The target is a DUF1844 domain-containing protein from a Myxococcales bacterium; DUF marks a domain of unknown function. The sequence used here may be one domain of a longer protein.

Target sequence: MTDQSKTKKSEGSSIDFSGFVLSLAQSAAIDLGDAPHKDTGKVERDLPQAKQTIDILHLLRAKTQGNLDGDETRLLDGLLYQLQISFVEAQQLKK

The site is mostly helical. One stretch runs from Ser18 to Ala29 and another from Asp71 to Gln92, with loop residues such as Asp16 and Asp34 at the edges. Greasy side chains (Leu22, Leu79, Ile85) sit beside polar and acidic ones (Gln82, Asp71, Glu89).

The binder is a 74-residue, three-helix miniprotein, and it is the first parent.

Starting binder: NLSKKEKKEQVKFLLRMVRNSLRKPPEYPKILREELKKQGIEIDLSDEEFEKEVAKIQKKFMKAYIKIAKKYLQ

The two are predicted to dock like this:
Amino acid sequence: MTDQSKTKKSEGSSIDFSGFVLSLAQSAAIDLGDAPHKDTGKVERDLPQAKQTIDILHLLRAKTQGNLDGDETRLLDGLLYQLQISFVEAQQLKK
Amino acid sequence: NLSKKEKKEQVKFLLRMVRNSLRKPPEYPKILREELKKQGIEIDLSDEEFEKEVAKIQKKFMKAYIKIAKKYLQ
């Protein structure tokens, strides 16, 4: 005659990790010259800033290893891979 | 937590990433080889074989991008 013990949940606010990672990747893409700045509509490259943002994504990948689901892992890995290639391409166009 | 505007922008970005995954940029396999070498991993494959393996990995990335975009368009 005892019911209950409904485990409720977790605490943590639910932060959308994919959304956070996507926001960082968008910022890096803008600084790579792959998309216009949202405020000005202009394409302006800032390669040092892009590298810093890419390094932050690498840090997130290292700190979250083993704690992401498959879709989150593939998103982060795919964004890092594509951003790194864009960084190299942007360095070559700088000349 | 994301607003409708933010979700639309992220969907646009994800679709651009899908399009980029379908491209065959000449630097992709070279960049990946260099990154793996920094981690101590040498790949004993020809350039052509390595490119094929990279394309398989890019397909997995594309699937994840589409799945997340579908969630946001929901």

In its modelled complex, helix 1 lies along Leu22, Gln26 and Gln82, helix 2 covers Tyr81, Ile85 and Val88, and helix 3 runs past Asp71, Arg74 and Gly78. Everything below, structures and outcomes alike, comes from computation; no experiment has yet tested any of it.

## N20S + Y28V + Y65E + I68V

Does N20S + Y28V + Y65E + I68V weaken binding? Yes, the prediction is that it does, and the parent stays. In the parent, helix-3 Tyr65 packs on the target's Leu75, Gly78, Leu79 and Gln82 and hydrogen-bonds there too. Tyr28 packs on Ile85, Ile68 on Leu75, and Asn20 only grazes Gln82. The mutant has no reliable modelled pose, so its new contacts can't be read. Glu65 may be a large part of the problem, since it swaps an aromatic ring for a negative charge.

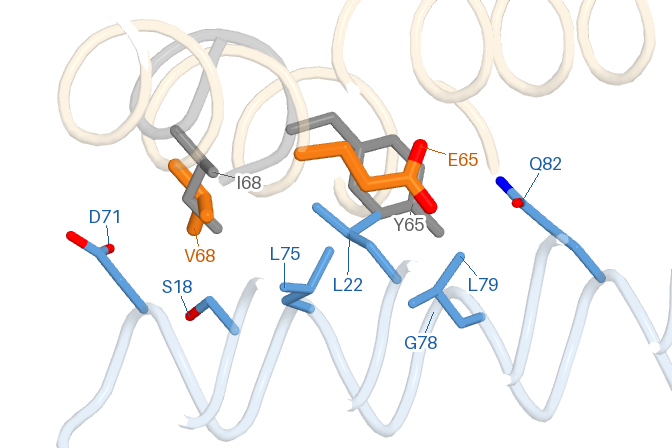
Y65E and I68V near target residues Leu75, Gly78, Leu79 and Gln82, with the old side chains gray, the new ones orange and the target's residues blue. These views use one predicted model apiece and draw its polar contacts as dashes; a bond that most other predictions lack is treated as absent in the text.

## Q10F + R23Y + L32E

Should I expect Q10F + R23Y + L32E to leave binding to the target intact, or change it? Change it, for the worse, according to the model; the parent is kept. Helix-1 Gln10 hydrogen-bonds to the target's Ser23 and the backbone of Gly19, and packs on Leu22. Helix-2 Leu32 packs on Tyr81, while Arg23 has no steady contact. The mutant's placement is too uncertain to show replacements. A likely factor is that Phe10 cannot make Gln10's side-chain hydrogen bonds.

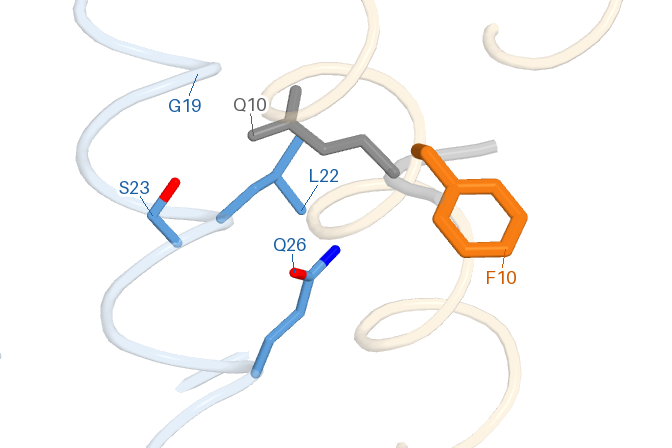
Q10F laid onto the parent's pose, near target residues Gly19, Leu22, Ser23 and Gln26.

## Y28F + I31R + L32M

Suppose Y28F + I31R + L32M were present. Would this binder become a poorer binder of the target? Yes, a poorer one by prediction, so the parent carries on. All three positions are on helix 2: Tyr28 packs on the target's Ile85, Ile31 on Ile85 and Val88, and Leu32 on Tyr81. The model finds no dependable arrangement for the mutant. I31R is the most drastic change, and it plausibly hurts by putting a charge where a greasy side chain met greasy neighbors.

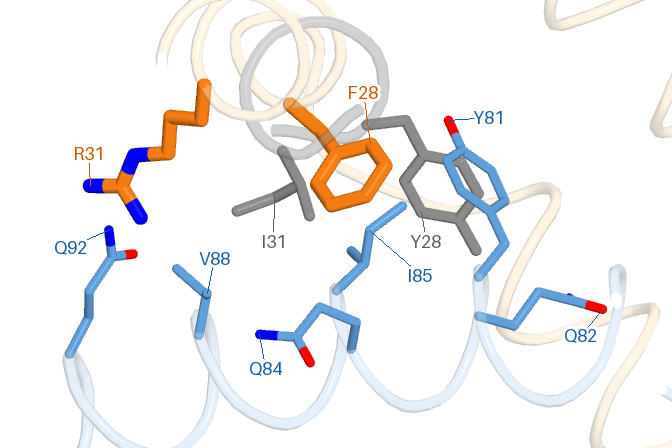
Y28F and I31R laid onto the parent's pose, near target residues Tyr81, Ile85 and Val88.

## F13P + L14M + F61M + Y72Q

Determine whether the F13P + L14M + F61M + Y72Q mutant retains, exceeds or falls short of the parent's binding. It is predicted to fall short, and the parent remains. Helix-1 Phe13 packs on the target's Leu22, Ala25, Gln26, Ala29 and Leu79, with Leu14 beside it on Leu22. On helix 3, Phe61 covers Arg74, Asp77, Gly78 and Tyr81, while Tyr72 packs on Leu22 and hydrogen-bonds to Asp16 and the backbone of Gly19. No trustworthy pose survives. Proline tends to disrupt helices, so F13P may cost shape as well as contact.

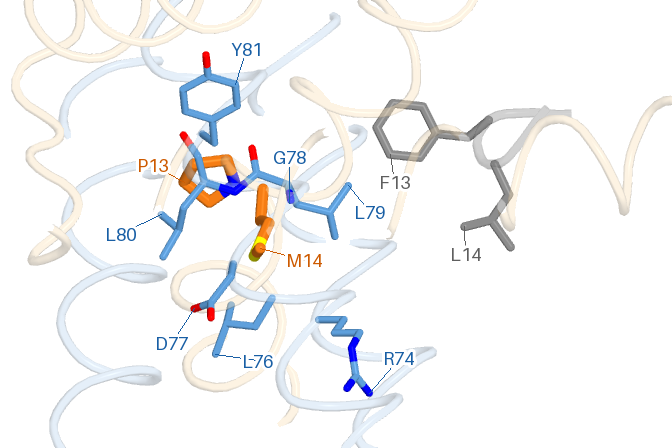
F13P and L14M laid onto the parent's pose, with target residues including Gly78, Leu79 and Tyr81.

## E9Q + L14E + N20S + Y65L

Tell me what E9Q + L14E + N20S + Y65L does to affinity for the target. It lowers it, the model predicts, and the parent is unchanged. Glu9 reaches the target's Gln26 through its own backbone, Leu14 packs on Leu22, Asn20 scarcely meets Gln82, and Tyr65 both packs and hydrogen-bonds around Gly78, Leu79 and Gln82. The mutant's pose is not confident. Leu65 stays greasy but cannot form the tyrosine's hydrogen bonds, which may contribute, as may the charge of Glu14.

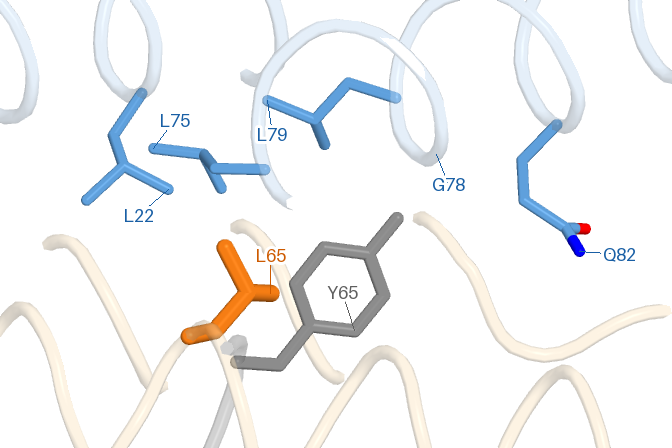
Y65L near target residues Leu22, Leu75, Gly78, Leu79 and Gln82.

## F13I + L32F + K67N

Say whether F13I + L32F + K67N hurts or helps the binder's binding to the target. It hurts, by prediction, and the parent stays in place. Phe13 fills the space around the target's Leu22, Ala25, Gln26, Ala29 and Leu79; Leu32 packs on Tyr81; and helix-3 Lys67 forms a salt bridge with Asp71. The model cannot settle the mutant on the site. One probable cost is charge: Asn67 is neutral and cannot keep that salt bridge.

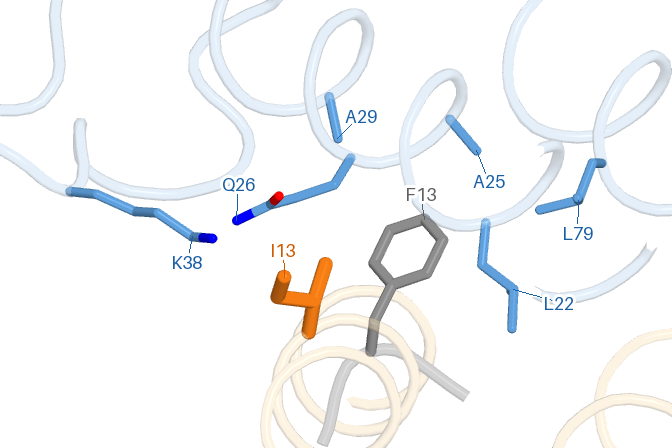
F13I near target residues Leu22, Ala25, Gln26, Ala29 and Leu79.

## R16F + Y28R + F61Y + K67R

Does R16F + Y28R + F61Y + K67R weaken binding? No, it is predicted to strengthen it by a large margin, and this mutant becomes the parent. Arg16 had only brushed the target's Asp34 and Ala35; Phe16 packs on Asp34. Arg28 still packs on Ile85, and adds a hydrogen bond to Ser86 and a salt bridge with Glu89. Tyr61 keeps the packing of Phe61, and Arg67 keeps the salt bridge with Asp71, though it sits near the like-charged Arg74. Glu9's backbone hydrogen bond to Gln26 and Phe13's packing on Leu79 are lost. The new charge pairing at Arg28 is a reasonable candidate for the gain, but the four mutations came together.

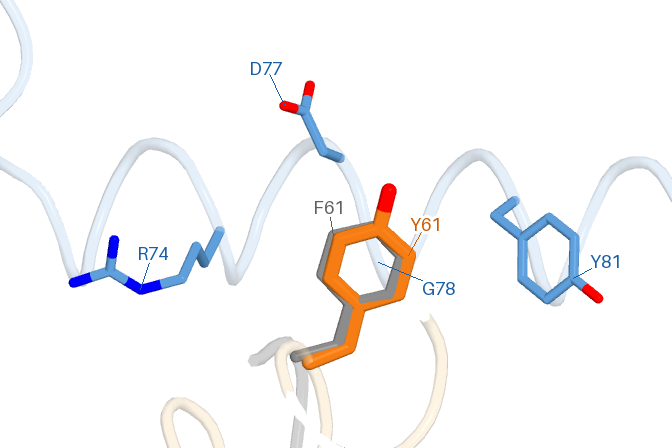
F61Y near target residues Arg74, Asp77, Gly78 and Tyr81.

## N1S + L2P + N20T

Should I expect N1S + L2P + N20T to leave binding to the target intact, or change it? Change it, for the better, the model says, and the mutant is the new parent. Asn1 and Leu2, in the loop before helix 1, had only light contact with the target's Ser14, and Leu2 with Asp16; Ser1 and Pro2 have no steady contact. Asn20 had grazed Gln82 and Ser86, while Thr20 hydrogen-bonds to Gln82. That bond may help, but the contacts alone don't settle where the gain comes from.

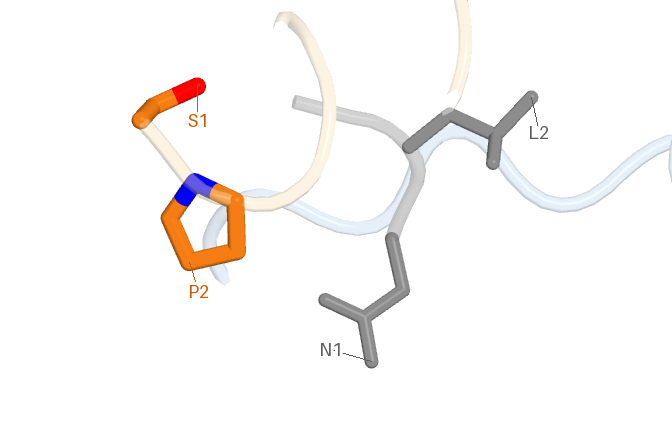
N1S and L2P, with the old binder laid onto the new pose and no target residue close enough to be drawn.

## F16K + K60E

Suppose F16K + K60E were present. Would this binder become a poorer binder of the target? No, a better one by prediction, and it takes over as the parent. Phe16 packs on the target's Asp34; Lys16 instead hydrogen-bonds to that residue's backbone. On helix 3, residue 60 only skims Arg74 before and after. There are losses too: Glu9's salt bridge with Lys38 and Thr20's hydrogen bond to Gln82 go, and Glu27 now sits near the like-charged Glu89. A positive side chain near Asp34 is a plausible benefit.

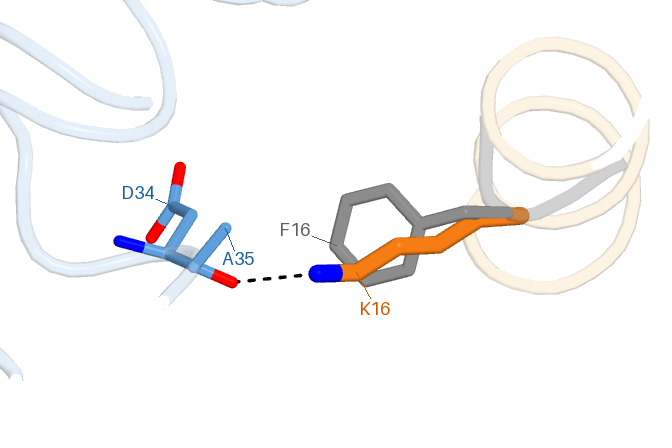
F16K near target residues Asp34 and Ala35.

## Y61E + Y65M

Determine whether the Y61E + Y65M mutant retains, exceeds or falls short of the parent's binding. It falls far short in the prediction, so the parent is kept. Tyr61 packs on the target's Arg74, Asp77 and Gly78. One turn along helix 3, Tyr65 packs on Leu75, Gly78 and Leu79 and hydrogen-bonds to Gln82 and to the backbone of Gly78 and Leu79. The mutant loses any confident placement. Both aromatic rings are gone, and Met65 cannot replace the tyrosine's hydrogen bonds, which probably matters.

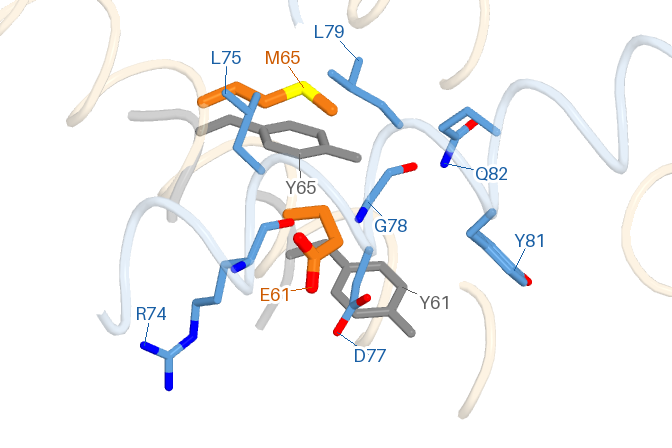
Y61E and Y65M near target residues Arg74, Asp77, Gly78, Leu79 and Gln82.

## F13Q + R28M

Tell me what F13Q + R28M does to affinity for the target. It lowers it greatly, by the model's estimate, and the parent stands. Phe13 packs on the target's Leu22, Ala25, Gln26 and Ala29, and Arg28 packs on Ile85 and Glu89 while forming a salt bridge with Glu89. The mutant yields no firm pose. Gln13 is polar in a largely greasy pocket and Met28 has no charge to offer Glu89; either could contribute.

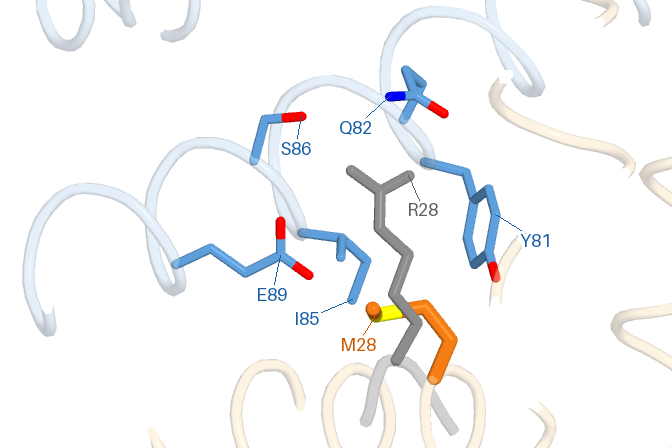
R28M near target residues Ile85, Ser86 and Glu89.

## V54Q + Y61E + Y65M

Say whether V54Q + Y61E + Y65M hurts or helps the binder's binding to the target. It hurts badly in the prediction, and the parent is retained. Helix-3 Val54 barely meets the target's Tyr81, whereas Tyr61 and Tyr65 cover the stretch from Arg74 to Gln82. Again the mutant's pose can't be trusted. Y61E and Y65M have already failed as a pair in the model, so losing the two aromatic rings is the likelier trouble; V54Q's own effect stays unknown.

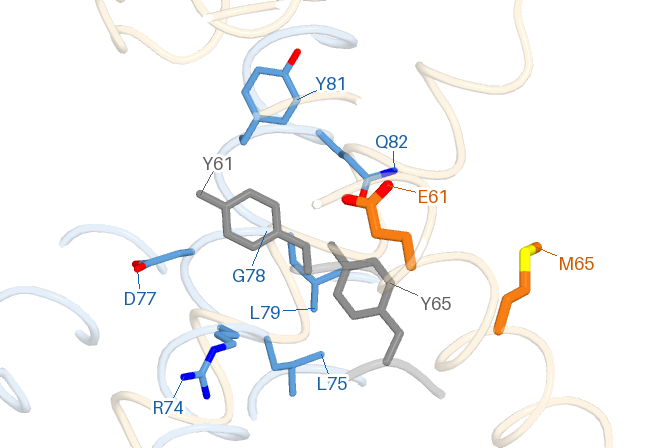
Y61E and Y65M laid onto the parent's pose, near target residues Arg74, Asp77, Gly78, Leu79 and Gln82.

## R28Q + L32H + Y61E

Does R28Q + L32H + Y61E weaken binding? Yes, and strongly, the model predicts; the parent doesn't change. Arg28 pairs with the target's Glu89, Leu32 packs on Tyr81, and Tyr61 packs on Arg74, Asp77 and Gly78. The prediction offers no secure pose with all three replaced. Glu61 would bring a negative charge near Asp77, a plausible source of repulsion, though the other two mutations may matter as much.

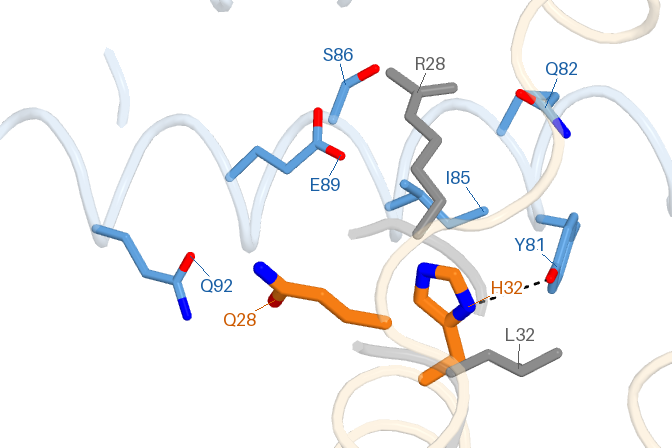
R28Q and L32H near target residues Tyr81, Ile85, Ser86 and Glu89.

## E9S + R28Q + L32H

Should I expect E9S + R28Q + L32H to leave binding to the target intact, or change it? Change it, for the much worse, by prediction, and the parent holds. Glu9 now has only slight contact with the target's Gln26, while Arg28 holds its salt bridge with Glu89 and Leu32 packs on Tyr81. The mutant has no clear modelled pose. Gln28 is neutral, so the lost salt bridge is a sensible suspect, with the more polar His32 another.

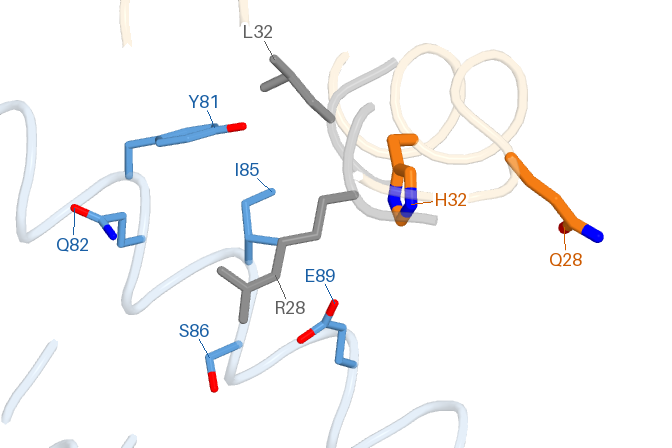
R28Q and L32H laid onto the parent's pose, near target residues Tyr81, Ile85 and Glu89.

## P2S + S21Y + E27K + E60D

Suppose P2S + S21Y + E27K + E60D were present. Would this binder become a poorer binder of the target? Yes, a far poorer one in the prediction, so the parent remains. Pro2, which packs on the target's Ile15 in the parent, gives way to a serine without steady contact. Ser21's hydrogen bond to Gln82 is replaced by Tyr21 packing on Asp34 and Gln82 and hydrogen-bonding to Asp34. Lys27 packs on Glu89, where Glu27 had been a like charge, and Asp60 loses a marginal touch on Arg74. Several of these contacts look favorable, so they don't explain the large drop.

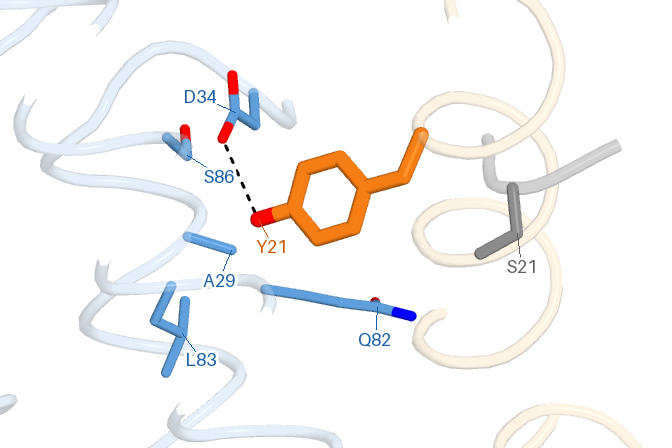
S21Y with the old binder laid onto the new pose, near target residues Asp34, Gln82 and Ser86.

## F13Y + M17V + S21L + Y65F

Determine whether the F13Y + M17V + S21L + Y65F mutant retains, exceeds or falls short of the parent's binding. It is predicted to fall far short, leaving the parent in place. Here the binder shifts on the target. Tyr13 packs only on Gln26 and hydrogen-bonds to the backbone of Pro36, Val17 moves from Leu79 and Gln82 to Ala35, and Leu21 packs on Leu83. Phe65 packs on Leu22 and Leu75 but has none of Tyr65's hydrogen bonds, as expected without the hydroxyl. Gln10's contacts with Gly19 and Leu22 and Lys7's salt bridge with Asp16 also vanish; a new one between Lys24 and Asp34 doesn't make up for them.

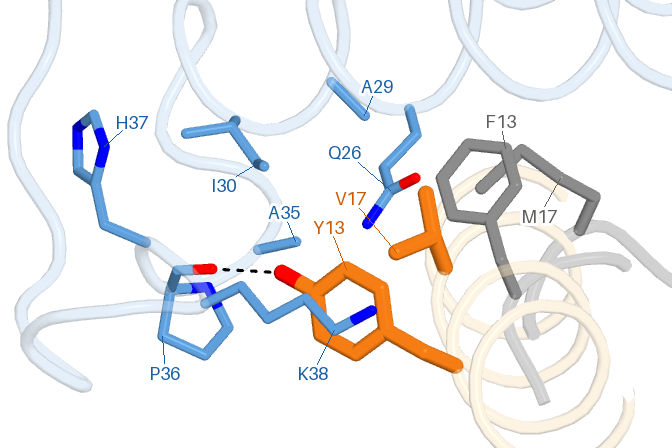
F13Y and M17V with the old binder laid onto the new pose, near target residues Gln26, Ala35 and Pro36.

## F13M + R28V + E35A

Tell me what F13M + R28V + E35A does to affinity for the target. It lowers it sharply, the model predicts, and the parent survives. Phe13 packs on the target's Leu22, Ala25, Gln26 and Ala29, Arg28 pairs with Glu89, and Glu35 packs on Val88 from the end of helix 2. The mutant can't be placed with confidence. Met13 is greasy but not aromatic, and Val28 is uncharged, so both may give up something useful.

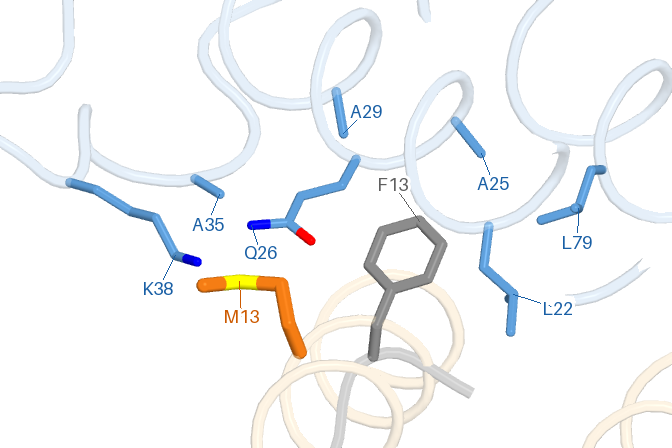
F13M near target residues Leu22, Ala25, Gln26, Ala29 and Leu79.

## What this target wants from a binder

The best design overall is the parent that came out of F16K + K60E, predicted to bind far better than the starting binder.

Final binder: SPSKKEKKEQVKFLLKMVRTSLRKPPERPKILREELKKQGIEIDLSDEEFEKEVAKIQKEYMKAYIRIAKKYLQ

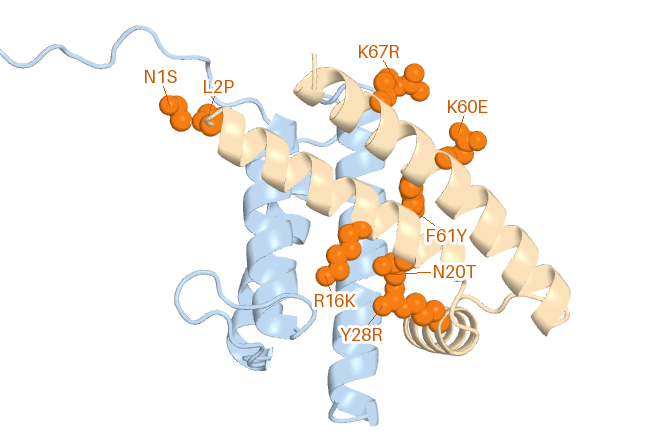
The whole final complex, with the target pale blue, the binder pale orange and the side chains that differ from the start shown as orange spheres.

Mutations always came in groups, so these lessons are what the predictions favor, not proven single effects.

On helix 1, they favor phenylalanine at position 13, against the target's Leu22, Ala25, Gln26 and Ala29. Pro, Ile, Gln, Tyr and Met all appear there only in weaker mutants. Gln10 suits the polar spot by Gly19, Leu14 the greasy one at Leu22. Near Asp34, position 16 accepts Phe and then does better with Lys, in company with K60E.

On helix 2, they favor a positive charge at position 28, facing Glu89. Arg28 arrives in a much stronger mutant, and swapping it for Met, Gln or Val accompanies large losses. Ile31 and Leu32 should stay greasy against Ile85, Val88 and Tyr81; even Met and Phe at position 32 appear only in weaker mutants.

On helix 3, they favor tyrosine at position 65, which combines a ring with hydrogen bonds around Gly78, Leu79 and Gln82. Glu, Leu, Met and Phe all coincide with losses. Position 61 wants an aromatic side chain beside Arg74, Asp77 and Gly78, and position 67 a positive one for Asp71.

What to avoid is a negative charge at 61 or 65, a charge at 31 or 32, and proline within helix 1. A new contact is also no guarantee: S21Y gained several in a mutant predicted to be far worse.